Target, sporulation protein YqfC: MKMIDKIKNYIYDPKMSVHIYKNKVNIVNYVEIEHFDSNKVIVSTDDGNITVEGKNLVVSKLLGNEILISGDIKQIELR

Starting antibody Fv (heavy chain H: and light chain L:, each numbered sequentially; unprefixed residues are the target's): VH: EVQLVESGGNLVQPGGSLRLSCEVSGFTVSQNVMSWVRQAPGQGLEWLSIILSDTVKDYAESVKDRFTISRPDSKNTLYLQMNSLRAEDTGTYFCARMTVGRRSGKDVWGQGTTVTVSS VL: DIQMTQSPSSLSASVGDRVTITCQASQDVQVFVNWYQQKPGKAPKLLIYGADNLLTGVSSKFSGSGSGTHFTLTISSLQPEDIATYYCQQYNQLPYSFGGGTKVEIK

Computed backbone of the complex, before any changes:
Amino acid sequence: MKMIDKIKNYIYDPKMSVHIYKNKVNIVNYVEIEHFDSNKVIVSTDDGNITVEGKNLVVSKLLGNEILISGDIKQIELR
Amino acid sequence: EVQLVESGGNLVQPGGSLRLSCEVSGFTVSQNVMSWVRQAPGQGLEWLSIILSDTVKDYAESVKDRFTISRPDSKNTLYLQMNSLRAEDTGTYFCARMTVGRRSGKDVWGQGTTVTVSS
Amino acid sequence: DIQMTQSPSSLSASVGDRVTITCQASQDVQVFVNWYQQKPGKAPKLLIYGADNLLTGVSSKFSGSGSGTHFTLTISSLQPEDIATYYCQQYNQLPYSFGGGTKVEIK
Repeated sequence: MKMIDKIKNYIYDPKMSVHIYKNKVNIVNYVEIEHFDSNKVIVSTDDGNITVEGKNLVVSKLLGNEILISGDIKQIELR
Repeated sequence: EVQLVESGGNLVQPGGSLRLSCEVSGFTVSQNVMSWVRQAPGQGLEWLSIILSDTVKDYAESVKDRFTISRPDSKNTLYLQMNSLRAEDTGTYFCARMTVGRRSGKDVWGQGTTVTVSS
Repeated sequence: DIQMTQSPSSLSASVGDRVTITCQASQDVQVFVNWYQQKPGKAPKLLIYGADNLLTGVSSKFSGSGSGTHFTLTISSLQPEDIATYYCQQYNQLPYSFGGGTKVEIK
């Protein structure tokens, strides 16, 4: 995939965005929830997986392209 | 092999209560978005309730305040507590793992359990 | 809440006919529409998710299209095993909702 094709995908198909708040993470333009339990949530996007680790994690809002994770968040990893 | 098996459907009088169970094998209920859907005889599908977490649940307006969805961690089982039952609650009740997001086809349904509410 | 208006409510067609079923959402649901097939006495079976993604193992005679508020399910060549009721369902936002269903029969 050429550099210009990567730029076009960014412009025409907005990439995920992650919004971090005290004890909340909002992920916009997610593709799929790969895993969730009270200690770990894994969400896929067009740009890789987002892993949220912590305690008492819950999915507090779910829309078709947006997920809000709440709880005692210890680590957020982008792969 | 993923299986969902509903049980607890019965004949009850109006005003009565029932608790439906959905026993799950092949995946962990608490790690998935789960729903109840019903179908009155000869009618279409009606979404009733969904559980995202123990504190994040939603209900159709027609059953709000009468039905409660739950999934106790110890049993890999989804429940629907139905109170103040009415004749219009008669139907087949399905439990399902619901698709979320745009690239997931993870839907799986049980075969249903029948509830009849009549005098 | 989002209403899904499905049409027609029933149809009758000949073997080999191309069949199109439509679903209108009362507000924008982006691409978050499923299509289900339900045969009498059975649970619904997912055919199409995310408007146009054919589920693995489902016949390629089924196809979906649409975005926003207008969606279609097409059966390219109707066969006796396709006699069923078909439902659209939005999953863009809670509460989720189904269309009223389309009963498909063969003449």

All structures and changes in binding were predicted, and none was measured.

## Mutant 1: H:V33F

The H:V33F variant was predicted to bind more strongly than the starting design. In CDR-H1, H:Val33 had made no lasting contact with the target, whereas H:Phe33 lay against Ile33, Phe36, Val59 and Leu62. The larger ring probably reached a hydrophobic patch on the target's strands that valine was too short to cover. This mutant became the reference, the best design so far and the base for further mutations.

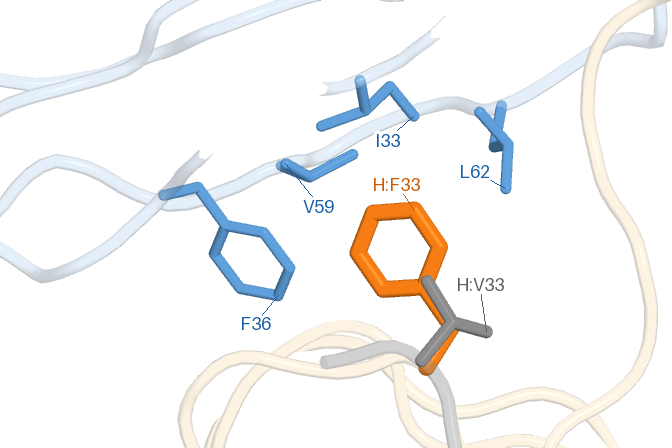
H:V33F with Ile33, Phe36, Val59 and Leu62, showing the old side chain in gray, the new in orange and target residues in blue. Each close-up shows one of several predicted models, with close polar atoms joined by dashes; the description keeps to bonds found in a majority of the models.

## Mutant 2: H:L52I + L:F32L

Computed against the reference, H:L52I + L:F32L came out negative for binding. In CDR-H2, H:Ile52 kept the leucine's contact with Leu62 and added Val59, but neighboring H:Ser53 lost Val58. In CDR-L1, L:Phe32 had covered Gly64 and Asn65, while L:Leu32 reached only Gly64. Either the altered branching or the missing ring could have been responsible, and neither mutation was kept.

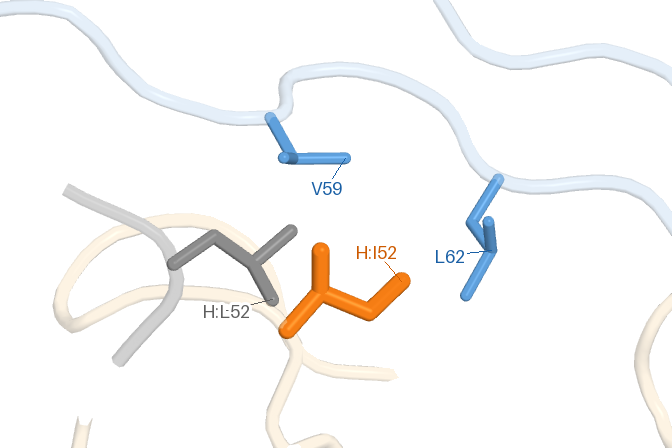
H:L52I with Val59 and Leu62.

## Mutant 3: L:N92Y + L:Y96W

Introduced into CDR-L3, L:N92Y + L:Y96W improved the predicted affinity. L:Tyr92 retained the asparagine's main-chain hydrogen bond with Gly64. L:Tyr96 had grazed Leu62, and L:Trp96 had no stable contact. Elsewhere, L:Gln93 gained contact with Leu63 and H:Arg103 formed a salt bridge with Asp46, while L:Gln30 lost its hydrogen bond to Asn65. The benefit may have been indirect and could not be assigned to either mutation. Both entered the reference.

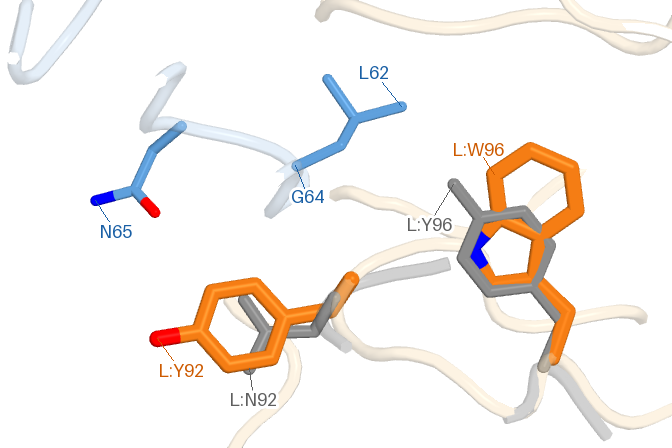
L:N92Y + L:Y96W with Leu62, Gly64 and Asn65.

## Mutant 4: L:L55A

Engineered into the reference, L:L55A preserved modelled binding. Neither leucine nor alanine at this CDR-L2 position engaged the target, which probably explained the tolerance. H:Ser104 exchanged its packing against Glu32 for a backbone hydrogen bond to it. The mutation was not kept.

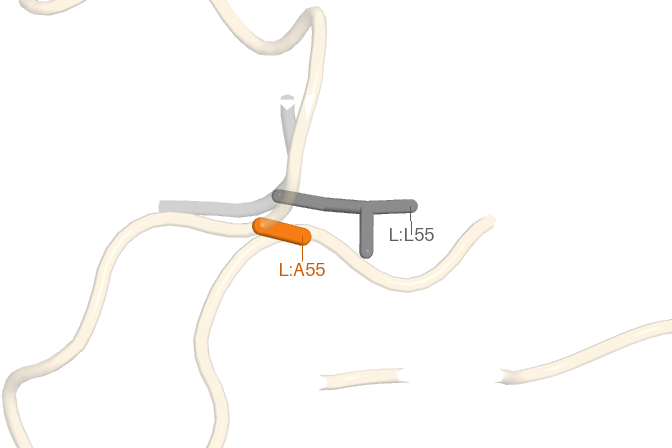
L:L55A, with no target residue near enough to draw.

## Mutant 5: H:V56I + H:D58Y

The H:V56I + H:D58Y variant was predicted to bind about as well as the reference. In CDR-H2, H:Ile56 rested against Ser60 as valine had, and H:Tyr58 only brushed Ser60, where aspartate had had no regular partner. The salt bridge from H:Arg103 to Asp46 disappeared. The extra bulk apparently found little to bury, and the reference stood.

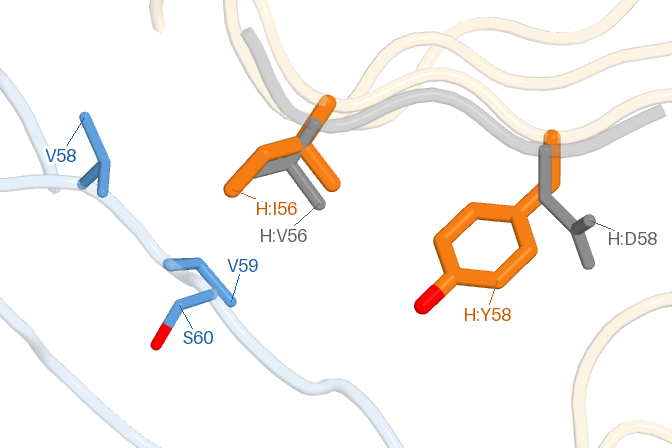
H:V56I + H:D58Y with Val58, Val59 and Ser60.

## Mutant 6: H:V56I + H:G105D

In the computed comparison with the reference, H:V56I + H:G105D was flat for binding. H:Ile56 again met Ser60. Position H:105 in CDR-H3 stayed out of steady contact as either glycine or aspartate, so the new charge had no target partner. H:Arg102 lost its packing against Val31. The pair was set aside.

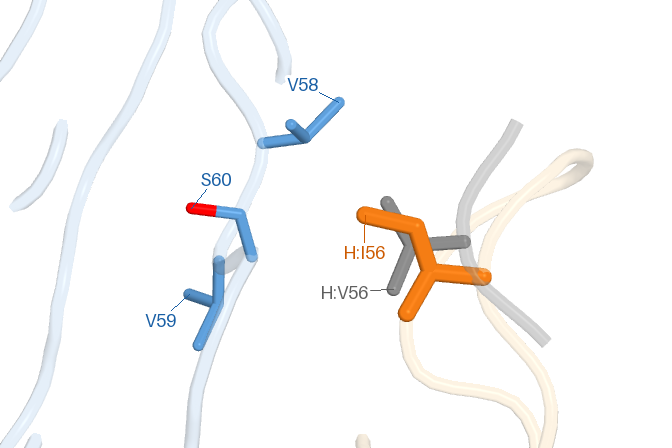
H:V56I with Val58, Val59 and Ser60.

## Mutant 7: H:S53E + H:G101A

With H:S53E + H:G101A introduced, predicted affinity was severely compromised. H:Ser53 had sat against Val58, and H:Gly101 in CDR-H3 had lightly touched Tyr30, Val31 and Gly64. The mutant could not be placed reliably on the target, so its contacts were unknown. A charge beside hydrophobic Val58, or a methyl group where the loop needed glycine's compactness, might have disrupted the fit. Both were discarded.

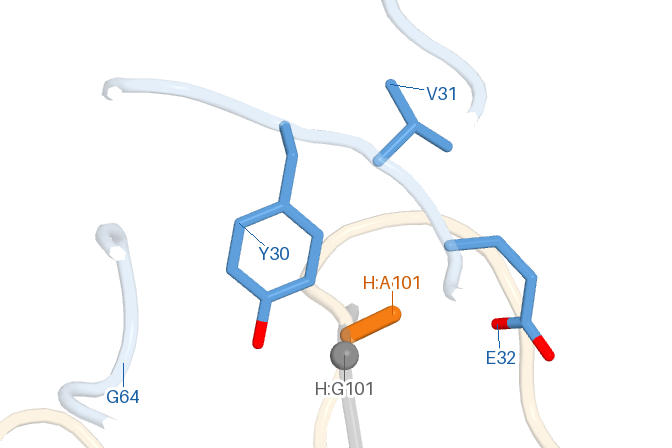
H:G101A with Tyr30, Val31, Glu32 and Gly64.

## Mutant 8: H:L52I + H:R102H

Built into the reference, H:L52I + H:R102H greatly loosened modelled binding. H:Ile52 again added Val59 to its contact with Leu62. In CDR-H3, H:His102 kept the packing and main-chain hydrogen bond with Val31, but lacked the arginine's salt bridge with Asp46 and hydrogen bond to the Tyr30 backbone. H:Gln31 also lost Asp37. Shorter and mostly uncharged, histidine was plausibly a poor partner for Asp46, although H:L52I may have contributed. Neither was retained.

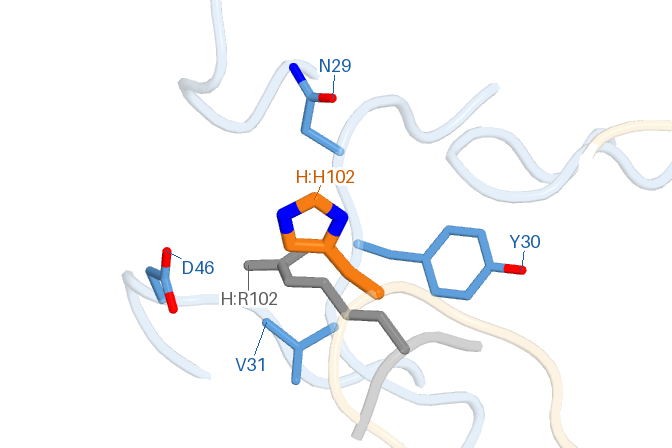
H:R102H with Asn29, Tyr30, Val31 and Asp46.

## Mutant 9: L:V31I

The L:V31I variant was no different from the reference in predicted binding. This CDR-L1 position had no persistent target contact before or after. The salt bridge between H:Arg103 and Asp46 dropped out, as in mutant 5, suggesting that this particular pairing was dispensable. The reference was unchanged.

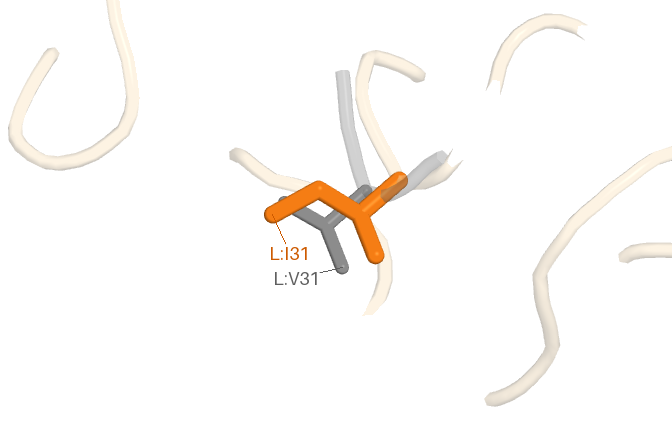
L:V31I, with no target residue within drawing range.

## Mutant 10: H:L52A

Computed against the reference, H:L52A was strongly negative for binding. H:Leu52 had leaned on Leu62, whereas alanine merely skimmed Phe36, and the binder shifted on the target. H:Gln31 lost Phe36 and Asp37, and H:Phe33 lost Val59. New contacts from H:Val56 to Phe36 and Val59, and a restored hydrogen bond from L:Gln30 to Asn65, did not compensate. The leucine's bulk likely helped seat the heavy chain, and it stayed.

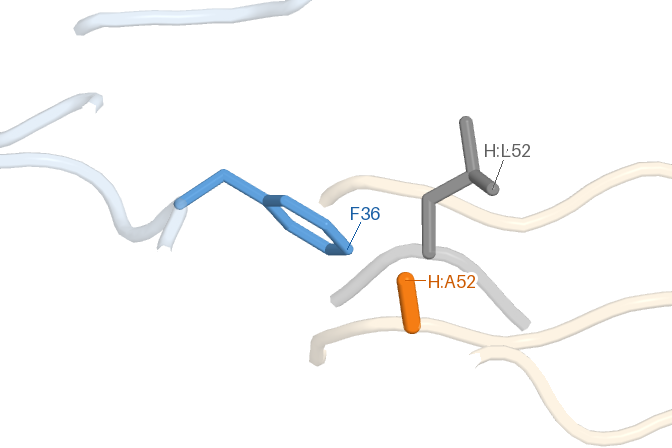
H:L52A with Phe36, the old binder superimposed on the new pose.

## Mutant 11: L:F32P + L:Y92L

Introducing L:F32P + L:Y92L sharply reduced the expected affinity. L:Pro32 touched Gly64 but no longer Asn65, while L:Leu92 preserved the main-chain hydrogen bond with Gly64. L:Gln93 lost Leu63 and H:Gln31 lost Phe36, although L:Gln30 regained its bond to Asn65. Removing the aromatic rings may have loosened the fit around this target loop, or proline may have distorted CDR-L1. The pair was dropped.

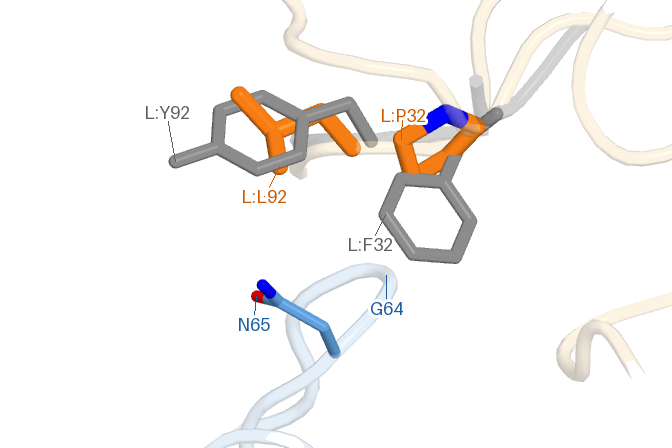
L:F32P + L:Y92L with Gly64 and Asn65.

## Mutant 12: H:F33N + H:R102H

Engineered into the reference, H:F33N + H:R102H greatly weakened predicted binding. H:Asn33 gave up the phenylalanine's whole hydrophobic patch and only grazed Glu32. H:His102 lost the Asp46 salt bridge, lying against Tyr12 and Pro14 and forming main-chain hydrogen bonds with Tyr30 and Val31. The pose moved, taking H:Gln31 to His35 and H:Ser53 to Phe36. Both a hydrophobic and a charged anchor seemed to have gone, in unknown proportion, and the reference stood.

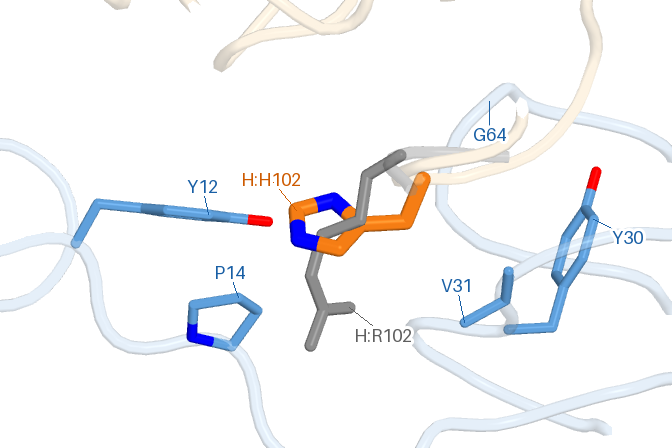
H:R102H with Tyr12, Pro14, Tyr30, Val31 and Gly64, the old binder overlaid on the new pose.

## Mutant 13: H:V56I + H:M98L

The H:V56I + H:M98L variant was predicted to be a stronger binder than the reference. H:Ile56 kept the Ser60 contact, and neither residue at H:98 in CDR-H3 engaged the target. H:Arg103 gained packing and a backbone hydrogen bond with Glu32, while H:Ser104 stopped packing against Glu32 and H:Gln31 lost Phe36. Since H:V56I had appeared in neutral pairs, H:Leu98 may have helped by adjusting the loop, but it was not tested alone. Both were carried into the new reference.

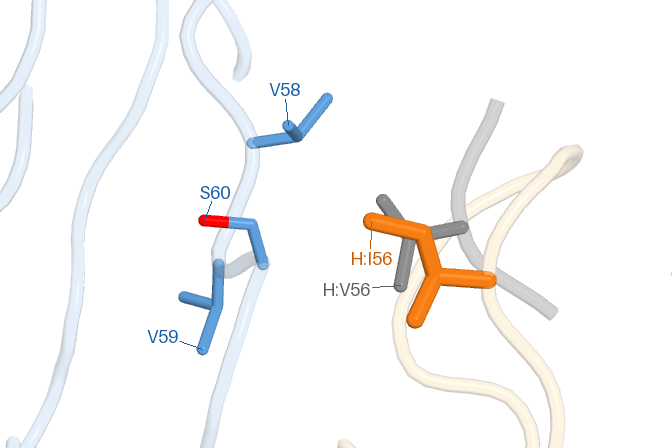
H:V56I with Val58, Val59 and Ser60.

## Mutant 14: H:F33W + H:G101H

Relative to the reference, the computed outcome of H:F33W + H:G101H was strongly negative. H:Trp33 held Ile33 and Leu62 but lost Phe36 and Val59. Where glycine had brushed Tyr30, Val31 and Glu32, H:His101 hydrogen-bonded to Glu32 and the Val31 backbone. The binder shifted, pulling H:Leu52 off Leu62 and H:Ser53 off Val58. Despite the new bonds, one or both side chains were probably too large for the original fit. Neither was kept.

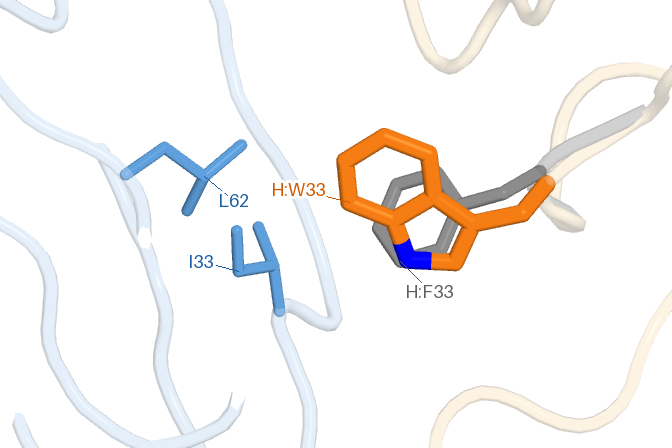
H:F33W with Ile33 and Leu62, the old binder superimposed on the new pose.

## Mutant 15: H:R103E

Introduced into CDR-H3, H:R103E badly compromised the modelled affinity. H:Arg103 had lain along Val31 and Glu32, with a backbone hydrogen bond to Glu32, a salt bridge with Glu34 and a hydrogen bond to Ser44. Glutamate retained only the Val31 contact. H:Ser104 also lost its hydrogen bond to Glu32, and H:Gln31 lost Asp37. The acidic surface formed by Glu32, Glu34 and Asp46 likely repelled the reversed charge. Arginine was retained.

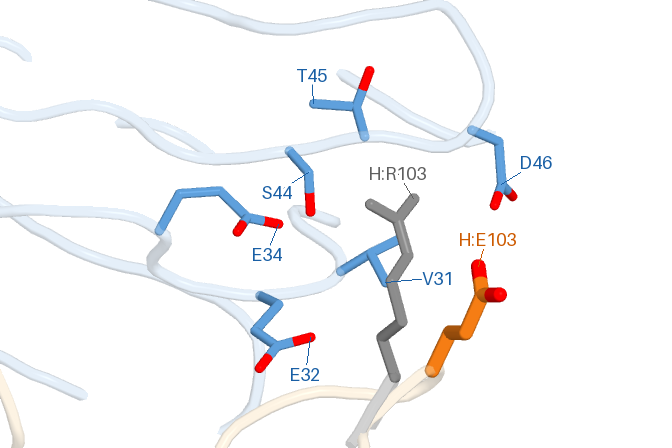
H:R103E with Val31, Glu32, Glu34, Ser44, Thr45 and Asp46.

## Mutant 16: L:L55A

Engineered into the updated reference, L:L55A left predicted binding essentially intact. As in mutant 4, neither side chain had a regular target partner, consistent with a position outside the interface. It was not adopted.

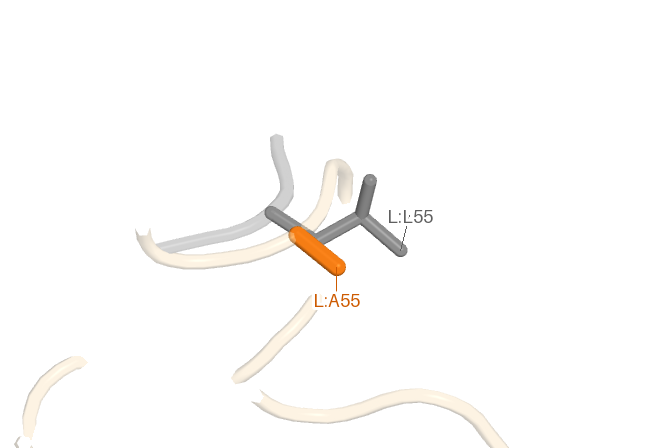
L:L55A, with no target residue close enough to show.

## Mutant 17: L:V31I + L:L55A

The L:V31I + L:L55A variant was expected to bind much like the reference. Unlike valine, L:Ile31 reached Tyr12, and L:Gln30 gained a hydrogen bond to the same residue, while L:Ala55 remained uninvolved. These added contacts brought no evident benefit, and the reference was kept.

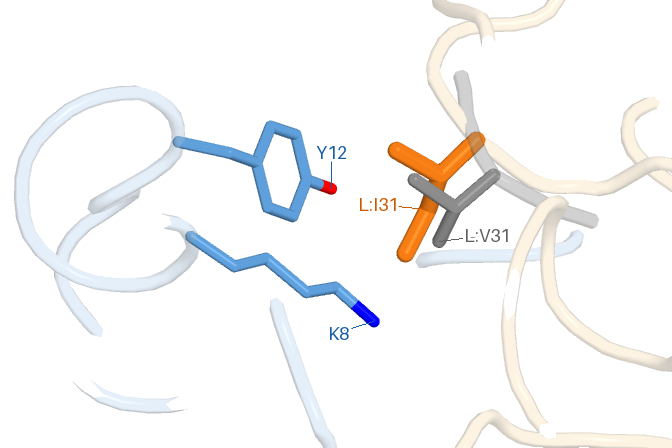
L:V31I with Lys8 and Tyr12.

## Final design

The best design was mutant 13, carrying H:V33F + H:V56I + H:M98L + L:N92Y + L:Y96W. It was predicted to bind far better than the starting design, with a confidently modelled interface.

Final sequence: VH: EVQLVESGGNLVQPGGSLRLSCEVSGFTVSQNFMSWVRQAPGQGLEWLSIILSDTIKDYAESVKDRFTISRPDSKNTLYLQMNSLRAEDTGTYFCARLTVGRRSGKDVWGQGTTVTVSS VL: DIQMTQSPSSLSASVGDRVTITCQASQDVQVFVNWYQQKPGKAPKLLIYGADNLLTGVSSKFSGSGSGTHFTLTISSLQPEDIATYYCQQYYQLPWSFGGGTKVEIK

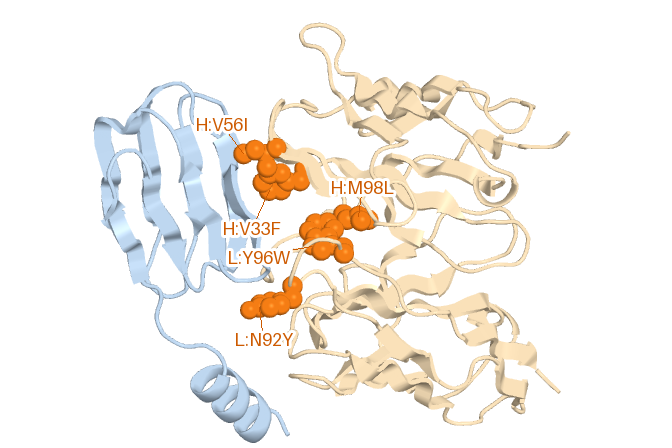
The final complex, with the target in pale blue, the binder in pale orange and side chains differing from the start as orange spheres.

## What the predictions favored

On the patch formed by Ile33, Phe36, Val59 and Leu62, the predictions favored well-fitted hydrophobic side chains: phenylalanine at H:33 and leucine at H:52, both supported by single mutations. Along Val31 and the acidic Glu32, Glu34 and Asp46, they favored a basic CDR-H3, with arginine at H:103 and probably H:102, while H:Lys106 paired with Glu32. Around Leu63, Gly64 and Asn65, the better designs had aromatics at L:32 and L:92. H:Ile56, H:Leu98 and L:Trp96 belonged to favorable pairs, but their individual value remained uncertain.

The clearest changes to avoid were shrinking H:52 to alanine and making H:103 acidic. Pairs that replaced H:Gly101, H:Phe33, H:Arg102 or L:Phe32, or put glutamate at H:53, also lowered predicted binding, although the blame could not be divided. The substitutions tried at L:31, L:55, H:58 and H:105 offered no predicted gain.